# Antibody Fv variants against a bacterial nucleotidyl transferase domain

The target, a bacterial polymerase nucleotidyl transferase domain-containing protein: MLYDVLQEKRDLILKIADDHGIYNVRVFGSVARHEDGPTSDLDLLVEFEKDRSLFDLVRFKQEIEDILGIKVDVVTENAIHWGMKEDVVNGAIQL

The starting Fv: VH: EVQLVQSGAEVKKPGESLKISCKGSGYLFEQSNTGWVRQMPGKGLEWMGIIIYHLDEARYSPSFQGQVTISADKSITTAYLQWSSLKASDTAMYYCARREYDGGYRERELWGQGTLVTVSS VL: DIVMTQTPLSSPVTLGQPASISCRSSQSMNSLDSLFVLSWLQQRPGQPPRLLIYEVSTRASGVPDRFSGSGAGTDFTLKISRVEAEDVGVYYCMQRFRGQLTFGGGTKVEIK

Co-folded model of the target and the binder:
């Protein structure tokens, strides 16, 4: 399951996040619910240091995609659709 | 220091099998996935495919699907490219490649030194 | 299926003069995402490829400042401000996507 792969690579993922000023990395969506299949995307919920740009987010997303070979979506709480925000945040699992 | 070291040059006849290797080494603790690139004599670079280590799954360019097998042994950080039956048209230089991550904005694509495969009667 | 189209195929240049190489990607990509996946490789005669420029415009370690890259979206350019004898070789653009690579057809730079 993809969640187990994330735990195996946890230190690398968190190091890459730190290099880009990204912290509080959480997993949500199907992977967090252990409902992922072979074609599932990885959904990450993160926080951002002040003075970091969207460039850092895109670099982080693409680096994780390179490691995992799958589509990765990276969002912040402010970017979550208001109708889903509470469920996403409450269902997210700290990486 | 991270390095990709490929197996030595090969001289083969049509119909023979071959497996060449690409071994990663260094003090980095994580491995990026390994891709293979063909360069026919006098020609450009051609993407062949990649092994996704955590899935134990190779993904091939359409031109190479069914023509080669890409595999890996993660325990020794080695990727493989193999043919069950070589053709003269397989004569080429073969490179392995992966992205180096060294704890910063890294930025390097790491290439092996190449393995020359010559297939002739 | 991503196709990377390079022009020209060959660029004979007088020593000390500039060279310019173009690369176009068939993949529709927004300008921001495009900035992080486009690289240029240099392959000198008889050598493996080496990374020259990554993220469109950032020179790899040890690459002289006469090499510059630019572009966004689907159109990218490598420039050599003053070609030196050591710059002879074939130059490839390359796009990265989920660990996979797509190469341009190559541009041969040579001294005339």
């Amino acid at each position: 399951m993809l969640y187990d792969v994330l735990q195996e690579k946890r230190d690398l993922i968190l190091k890459i996040a730190d290099d880009h000023g990204i912290y509080n990395v959480r997993v949500f969506g199907s992977v967090a619910r252990h409902e992922d299949g072979p074609t599932s995307d990885l959904d990450l919920l993160v926080e951002f240091e002040k003075d970091r740009s969207l460039f850092d987010l895109v670099r982080f997303k693409q680096e994780i995609e390179d490691i995992l070979g799958i589509k990765v979506d990276v969002v912040t709480e402010n970017a979550i659709h208001w109708g889903m925000k509470e469920d996403v945040v409450n269902g997210a699992i700290q990486l | 220091e991270v390095q990709l070291v490929q197996s030595g040059a090969e001289v083969k006849k049509p119909g023979e099998s071959l497996k060449i290797s690409c071994k990663g080494s260094g003090y980095l603790f994580e491995q990026s996935n390994t891709g293979w690139v063909r360069q026919m004599p006098g020609k450009g670079l051609e993407w062949m495919g990649i092994i996704i280590y955590h899935l134990d799954e190779a993904r091939y360019s359409p031109s190479f699907q069914g023509q080669v097998t890409i595999s890996a042994d993660k325990s020794i950080t080695t990727a493989y490219l193999q043919w069950s039956s070589l053709k003269a048209s397989d004569t080429a230089m073969y490179y392995c490649a992966r992205r180096e991550y060294d704890g910063g904005y890294r930025e390097r694509e790491l290439w092996g030194q190449g393995t020359l495969v010559t297939v002739s009667s | 299926d991503i196709v990377m189209t390079q022009t020209p195929l060959s660029s004979p240049v007088t020593l000390g003069q500039p060279a310019s190489i173009s690369c176009r990607s068939s993949q529709s990509m927004n300008s921001l995402d495009s900035l992080f996946v486009l690289s240029w490789l240099q392959q000198r005669p008889g050598q493996p490829p080496r990374l020259l420029i990554y993220e469109v415009s950032t020179r790899a370690s040890g690459v002289p400042d006469r090499f510059s890259g630019s572009g966004a979206g689907t159109d990218f350019t490598l420039k050599i401000s003053r070609v030196e004898a050591e710059d002879v070789g074939v130059y490839y653009c390359m796009q990265r996507f989920r660990g996979q690579l797509t190469f341009g057809g190559g541009t041969k730079v040579e001294i005339k």

The site was mostly helical. It took in target residues from V5 to H20, a hydrophobic patch at L54, F55 and V58, and a polar stretch whose acidic E63, E65 and D66 led toward a loop at G69 to K71. All structures and binding effects here were computed, and only experiments could confirm them.

Binder residues are marked HC (heavy chain) or LC (light chain), and unmarked ones belong to the target. Numbering is sequential along each chain.

## The CDRs around the helix ends

The replacement LC G99→K, in CDR-L3, was predicted to weaken binding greatly. The glycine backbone had hydrogen-bonded to target D66, and the mutant could not be placed reliably on the target. That close approach may have needed glycine's small size or flexibility.

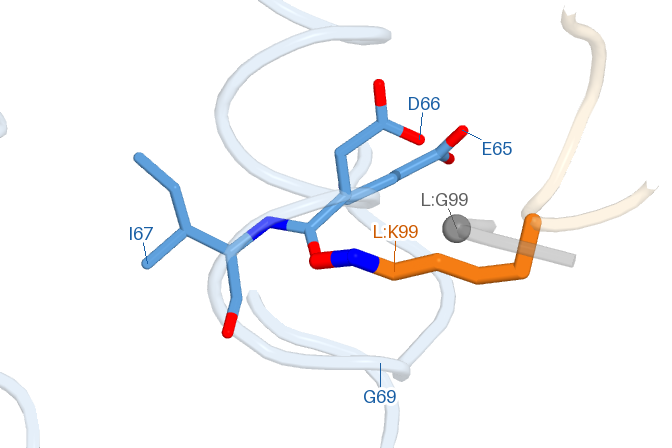
LC G99→K near target E65, D66, I67 and G69, with the old side chain gray, the new one orange and target residues blue. Here and below, any dashes link polar atoms that lie close in one sampled model; the text goes by what most predictions agree on, which may be fewer bonds.

Pairing HC R59→S in CDR-H2 with HC G104→A in CDR-H3 also reduced predicted binding sharply. The arginine had hydrogen-bonded to the backbone of target G69, while the glycine grazed D19. Serine was probably too short for that bond, but with two replacements and no dependable model, the cause stayed open.

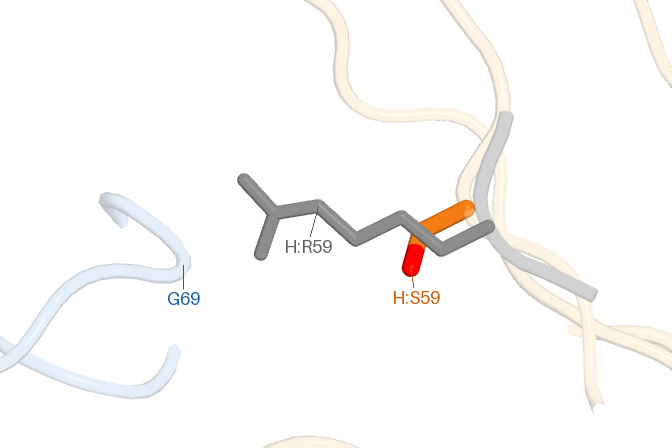
HC R59→S, overlaid on the earlier pose, beside target G69.

With LC R98→E, predicted binding was reduced. This CDR-L3 arginine had rested against target I70 and K71, and the mutant had no clear binding geometry. Glutamate shortened the side chain and may have been repelled by the nearby target acids.

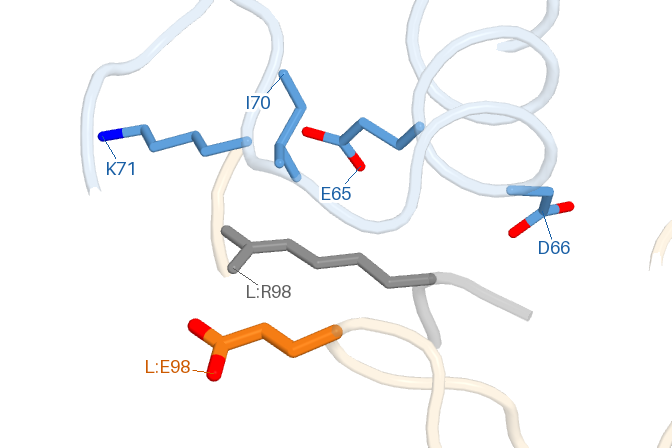
LC R98→E, overlaid on the earlier pose, with target E65, D66, I70 and K71.

HC G103→P together with LC R98→H was predicted to weaken binding. The CDR-H3 glycine had only brushed target K15 and D19, and the new arrangement was uncertain. Proline could have constrained the loop, or histidine could have fallen short of I70 and K71.

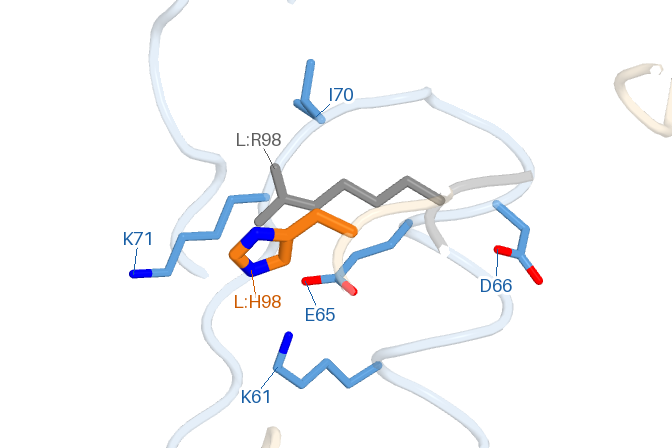
LC R98→H among target K61, E65, D66, I70 and K71.

A mutant carrying HC G103→D and LC V37→I likewise had reduced predicted binding. The CDR-L1 valine had scarcely reached target Q62. No trustworthy complex emerged, so repulsion between the new aspartate and target D19 remained only a possibility.

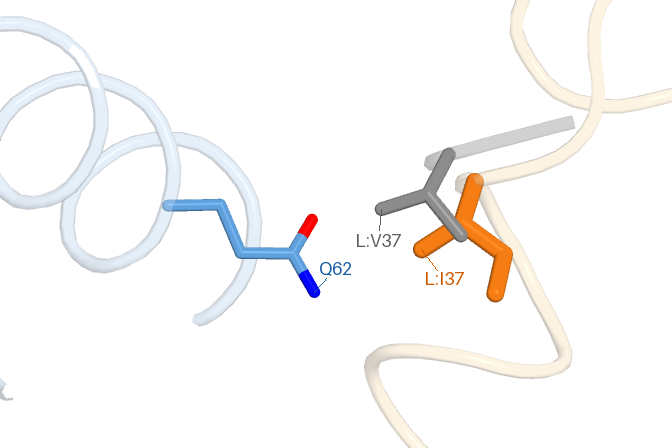
LC V37→I, superimposed on the earlier pose, next to target Q62.

LC R98→D reduced predicted binding as well, leaving the docking unresolved. Every mutant lacking this arginine had fared worse, suggesting that its length, its charge or both suited the area around target I70 and K71.

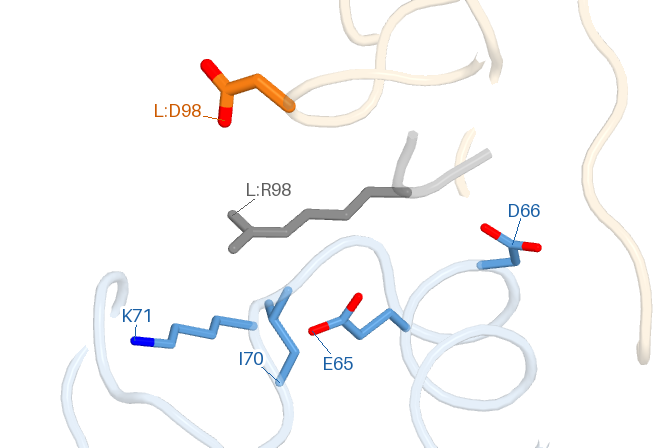
LC R98→D, superimposed on the earlier pose, near target E65, D66, I70 and K71.

In CDR-H3, HC Y101→K was predicted to weaken binding severely. The tyrosine had made only glancing contact with target I16 and E63, and the lysine mutant had no reliable placement. Such light contacts did not explain so large a loss. The starting Fv remained the incumbent, meaning the best design so far.

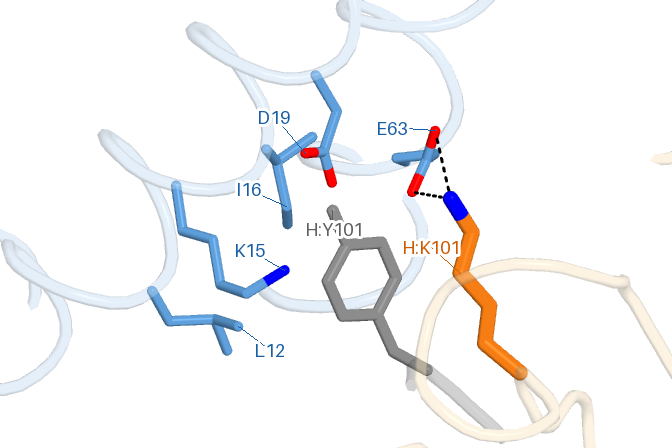
HC Y101→K with target L12, K15, I16, D19 and E63.

## The helical face around target Q62 and E63

Combining HC Q31→R with LC F36→L improved predicted binding, and this mutant became the incumbent. The CDR-H1 glutamine had hardly touched target K9, whereas arginine lay against L12 and formed salt bridges with D19 and E63. Its long stem and charged tip suited a hydrophobic surface bordered by acids.

In CDR-L1, leucine kept the phenylalanine's contacts with target F55, V58 and R59 and added Q62, which also gained a hydrogen bond from LC D33. Neither replacement was tested alone, so the credit belonged to the pair.

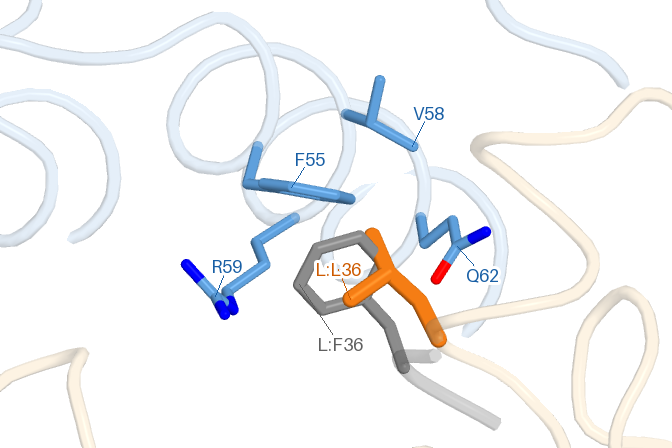
LC F36→L against target F55, V58, R59 and Q62.

On that background, HC L55→V plus HC Y101→E was predicted to weaken binding. Shortening the CDR-H2 leucine lost its packing against target V5. Glutamate still touched E63, as the incumbent's tyrosine did, but put negative charge beside both E63 and D66. Elsewhere, HC H54 lost contact with I67, and LC R98 left E65 and sat near the like-charged K71. Lost packing and repulsion could both have contributed.

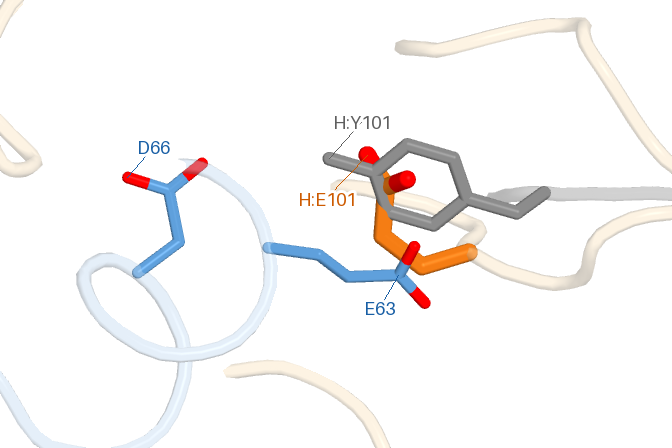
HC Y101→E beside target E63 and D66.

LC V37→R was predicted to strengthen binding and was carried forward. Where valine had just skimmed target Q62, arginine packed against it and formed a salt bridge with E65. LC D33 also gained contact with V58 and a backbone hydrogen bond to Q62. These gains apparently outweighed the costs: the arginine lay near positive K61, LC D33 lay near negative E65, and LC L35 and LC L36 lost contact with target F55 and R59, respectively.

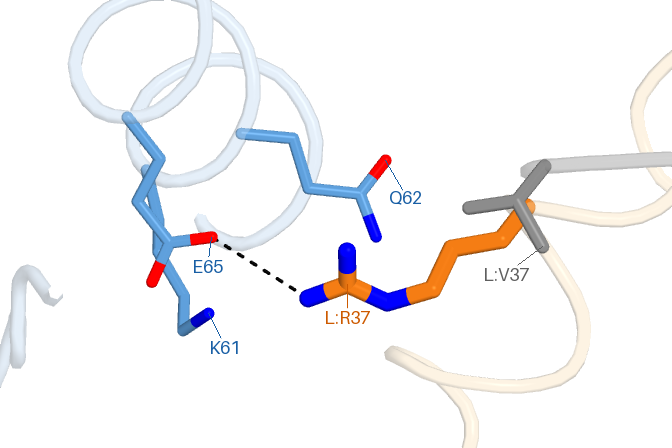
LC V37→R with target K61, Q62 and E65.

## Target D66 and the hydrophobic patch

Predicted binding was reduced by HC I52→N with HC R99→S. In CDR-H2, asparagine traded isoleucine's packing against target L68 for hydrogen bonds to the I67 and L68 backbone, while HC L55 picked up contact with L68. In CDR-H3, serine gave up the arginine's salt bridge to D66 and made no lasting contact. The new bonds seemingly failed to compensate, though either replacement could have been responsible.

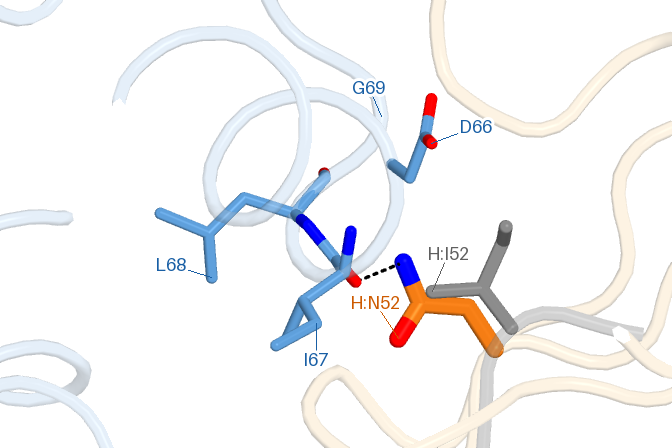
HC I52→N near target D66, I67, L68 and G69.

LC L32→W, in CDR-L1, was predicted to weaken binding. Leucine had nestled against target L54, F55 and V58, but tryptophan reached only F55. The large, rigid ring probably fitted this patch less well than a branched aliphatic side chain.

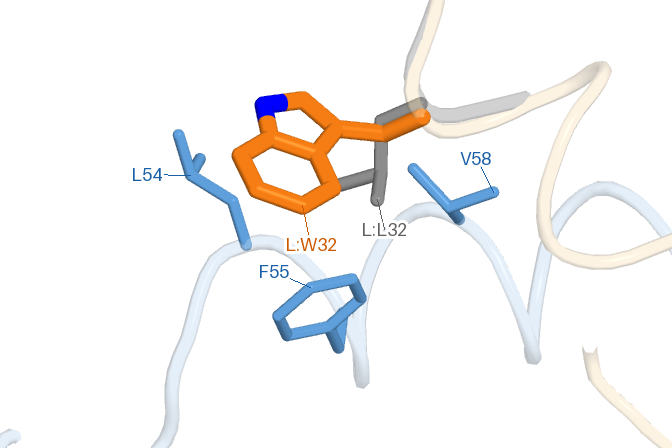
LC L32→W at target L54, F55 and V58.

The CDR-L3 replacement LC R96→Y reduced predicted binding. Tyrosine still touched target D66 but could not reproduce arginine's salt bridge. Although LC R37 formed its own bridge to D66, packing was lost between HC I52 and L68, LC D33 and V58, and LC R98 and E65. The arginine may therefore have helped seat the wider interface.

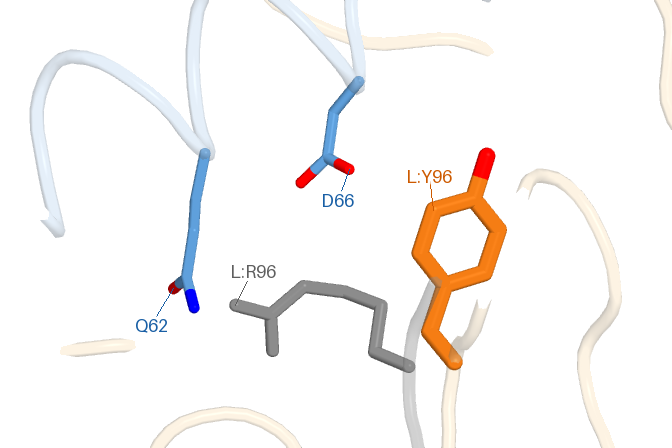
LC R96→Y beside target Q62 and D66.

## CDR-H2 and CDR-H1 beside target I67 and L68

With HC H54→V, predicted binding improved, making this mutant the incumbent. The CDR-H2 histidine had contacted target K9, L12 and I67. Valine kept only K9, and HC R59 stopped packing against G69. The contacts did not explain the gain, though removing a bulky polar ring from a largely hydrophobic spot might have helped.

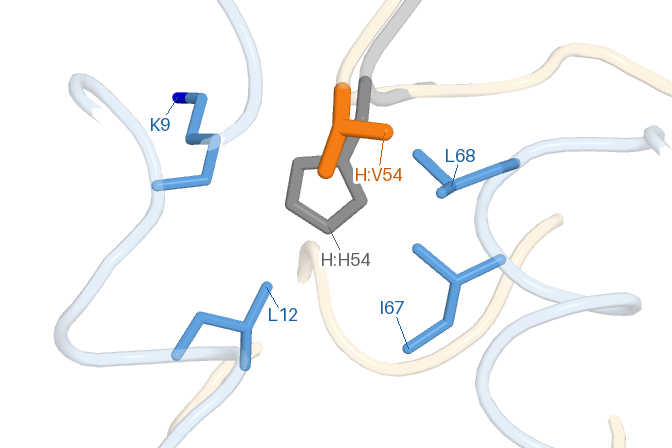
HC H54→V among target K9, L12, I67 and L68.

Next door, HC L55→R left predicted binding essentially unchanged, so the incumbent stayed. Arginine exchanged leucine's contact with target V5 for packing against L68 and a hydrogen bond to its backbone, and HC R59 regained its packing with G69. However, HC N33 lost its hydrogen bond to the I67 backbone, and HC R99 lost its salt bridge to D66. Gains and losses plausibly cancelled.

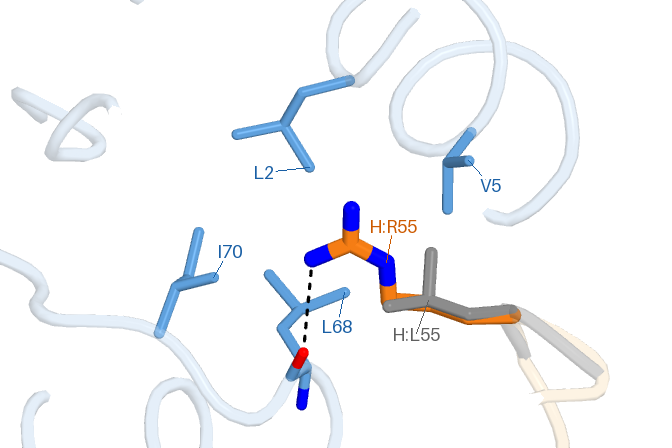
HC L55→R with target L2, V5, L68 and I70.

Predicted binding was also about the same with HC L55→M, which was not kept. Methionine retained target V5 and added L2 and L68, while HC V54 gained packing with L68 and HC R59 with G69. HC N33 again lost its bond to I67. Broader hydrophobic contact here brought no evident net benefit.

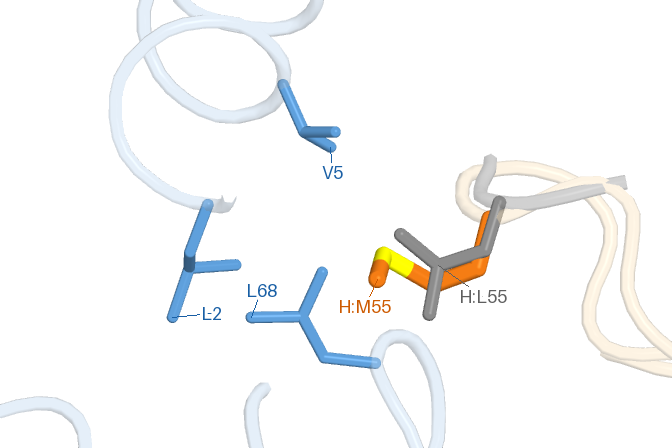
HC L55→M against target L2, V5 and L68.

HC N33→Y combined with HC G103→K was predicted to weaken binding greatly. The CDR-H1 asparagine had hydrogen-bonded to the backbone of target D66 and I67, whereas tyrosine merely leaned on D66. Lysine packed against D19, which glycine had only grazed. The HC R99 salt bridge to D66 and the LC R98 contact with G69 disappeared, although HC Y101 gained packing with D66 and I67, and HC R59 with G69. Disrupted polar bonding at the helix end was a plausible cause, but the lysine could also have contributed.

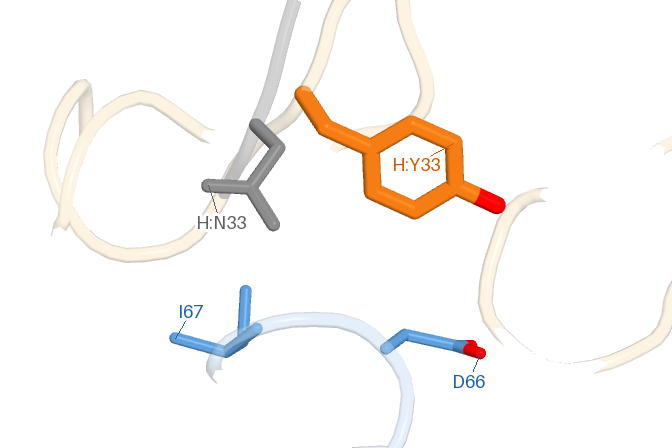
HC N33→Y beside target D66 and I67.

## The whole interface

The best design carried HC Q31→R, HC H54→V, LC F36→L and LC V37→R, and its predicted binding was greatly improved over the start, with a confidently modelled interface.

Its sequence: VH: EVQLVQSGAEVKKPGESLKISCKGSGYLFERSNTGWVRQMPGKGLEWMGIIIYVLDEARYSPSFQGQVTISADKSITTAYLQWSSLKASDTAMYYCARREYDGGYRERELWGQGTLVTVSS VL: DIVMTQTPLSSPVTLGQPASISCRSSQSMNSLDSLLRLSWLQQRPGQPPRLLIYEVSTRASGVPDRFSGSGAGTDFTLKISRVEAEDVGVYYCMQRFRGQLTFGGGTKVEIK

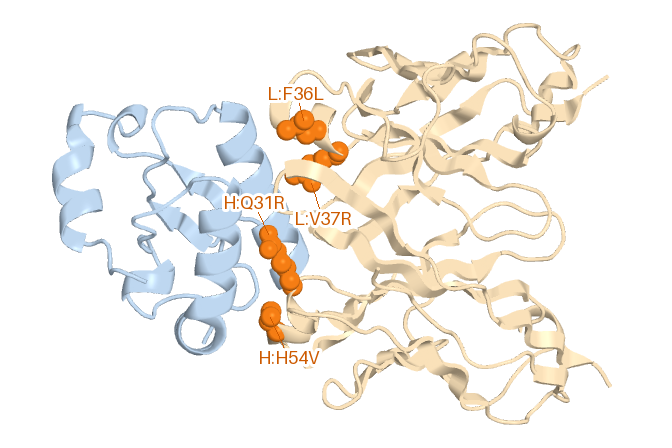
The final complex, with the target pale blue, the binder pale orange and side chains that differ from the start as orange spheres.

The predictions favored long, positive side chains facing the target's acids: HC R31 at D19 and E63, LC R37 at E65, and HC R99 and LC R96 at D66. Around that helix end and the following loop, they favored a small polar residue at HC 33, glycine at LC 99, and arginines at HC 59 and LC 98. Moderately sized aliphatic residues suited LC 32 and LC 36 on the F55 patch, as well as HC 52 and HC 54, while HC 55 accepted leucine, methionine or arginine. Several of these preferences rested on paired replacements and were therefore less certain.

The predictions argued against acids at LC 98, lysine at LC 99 or HC 101, tryptophan at LC 32 and tyrosine at LC 96. More tentatively, they disfavored glutamate at HC 101 and replacing the glycines at HC 103 and HC 104.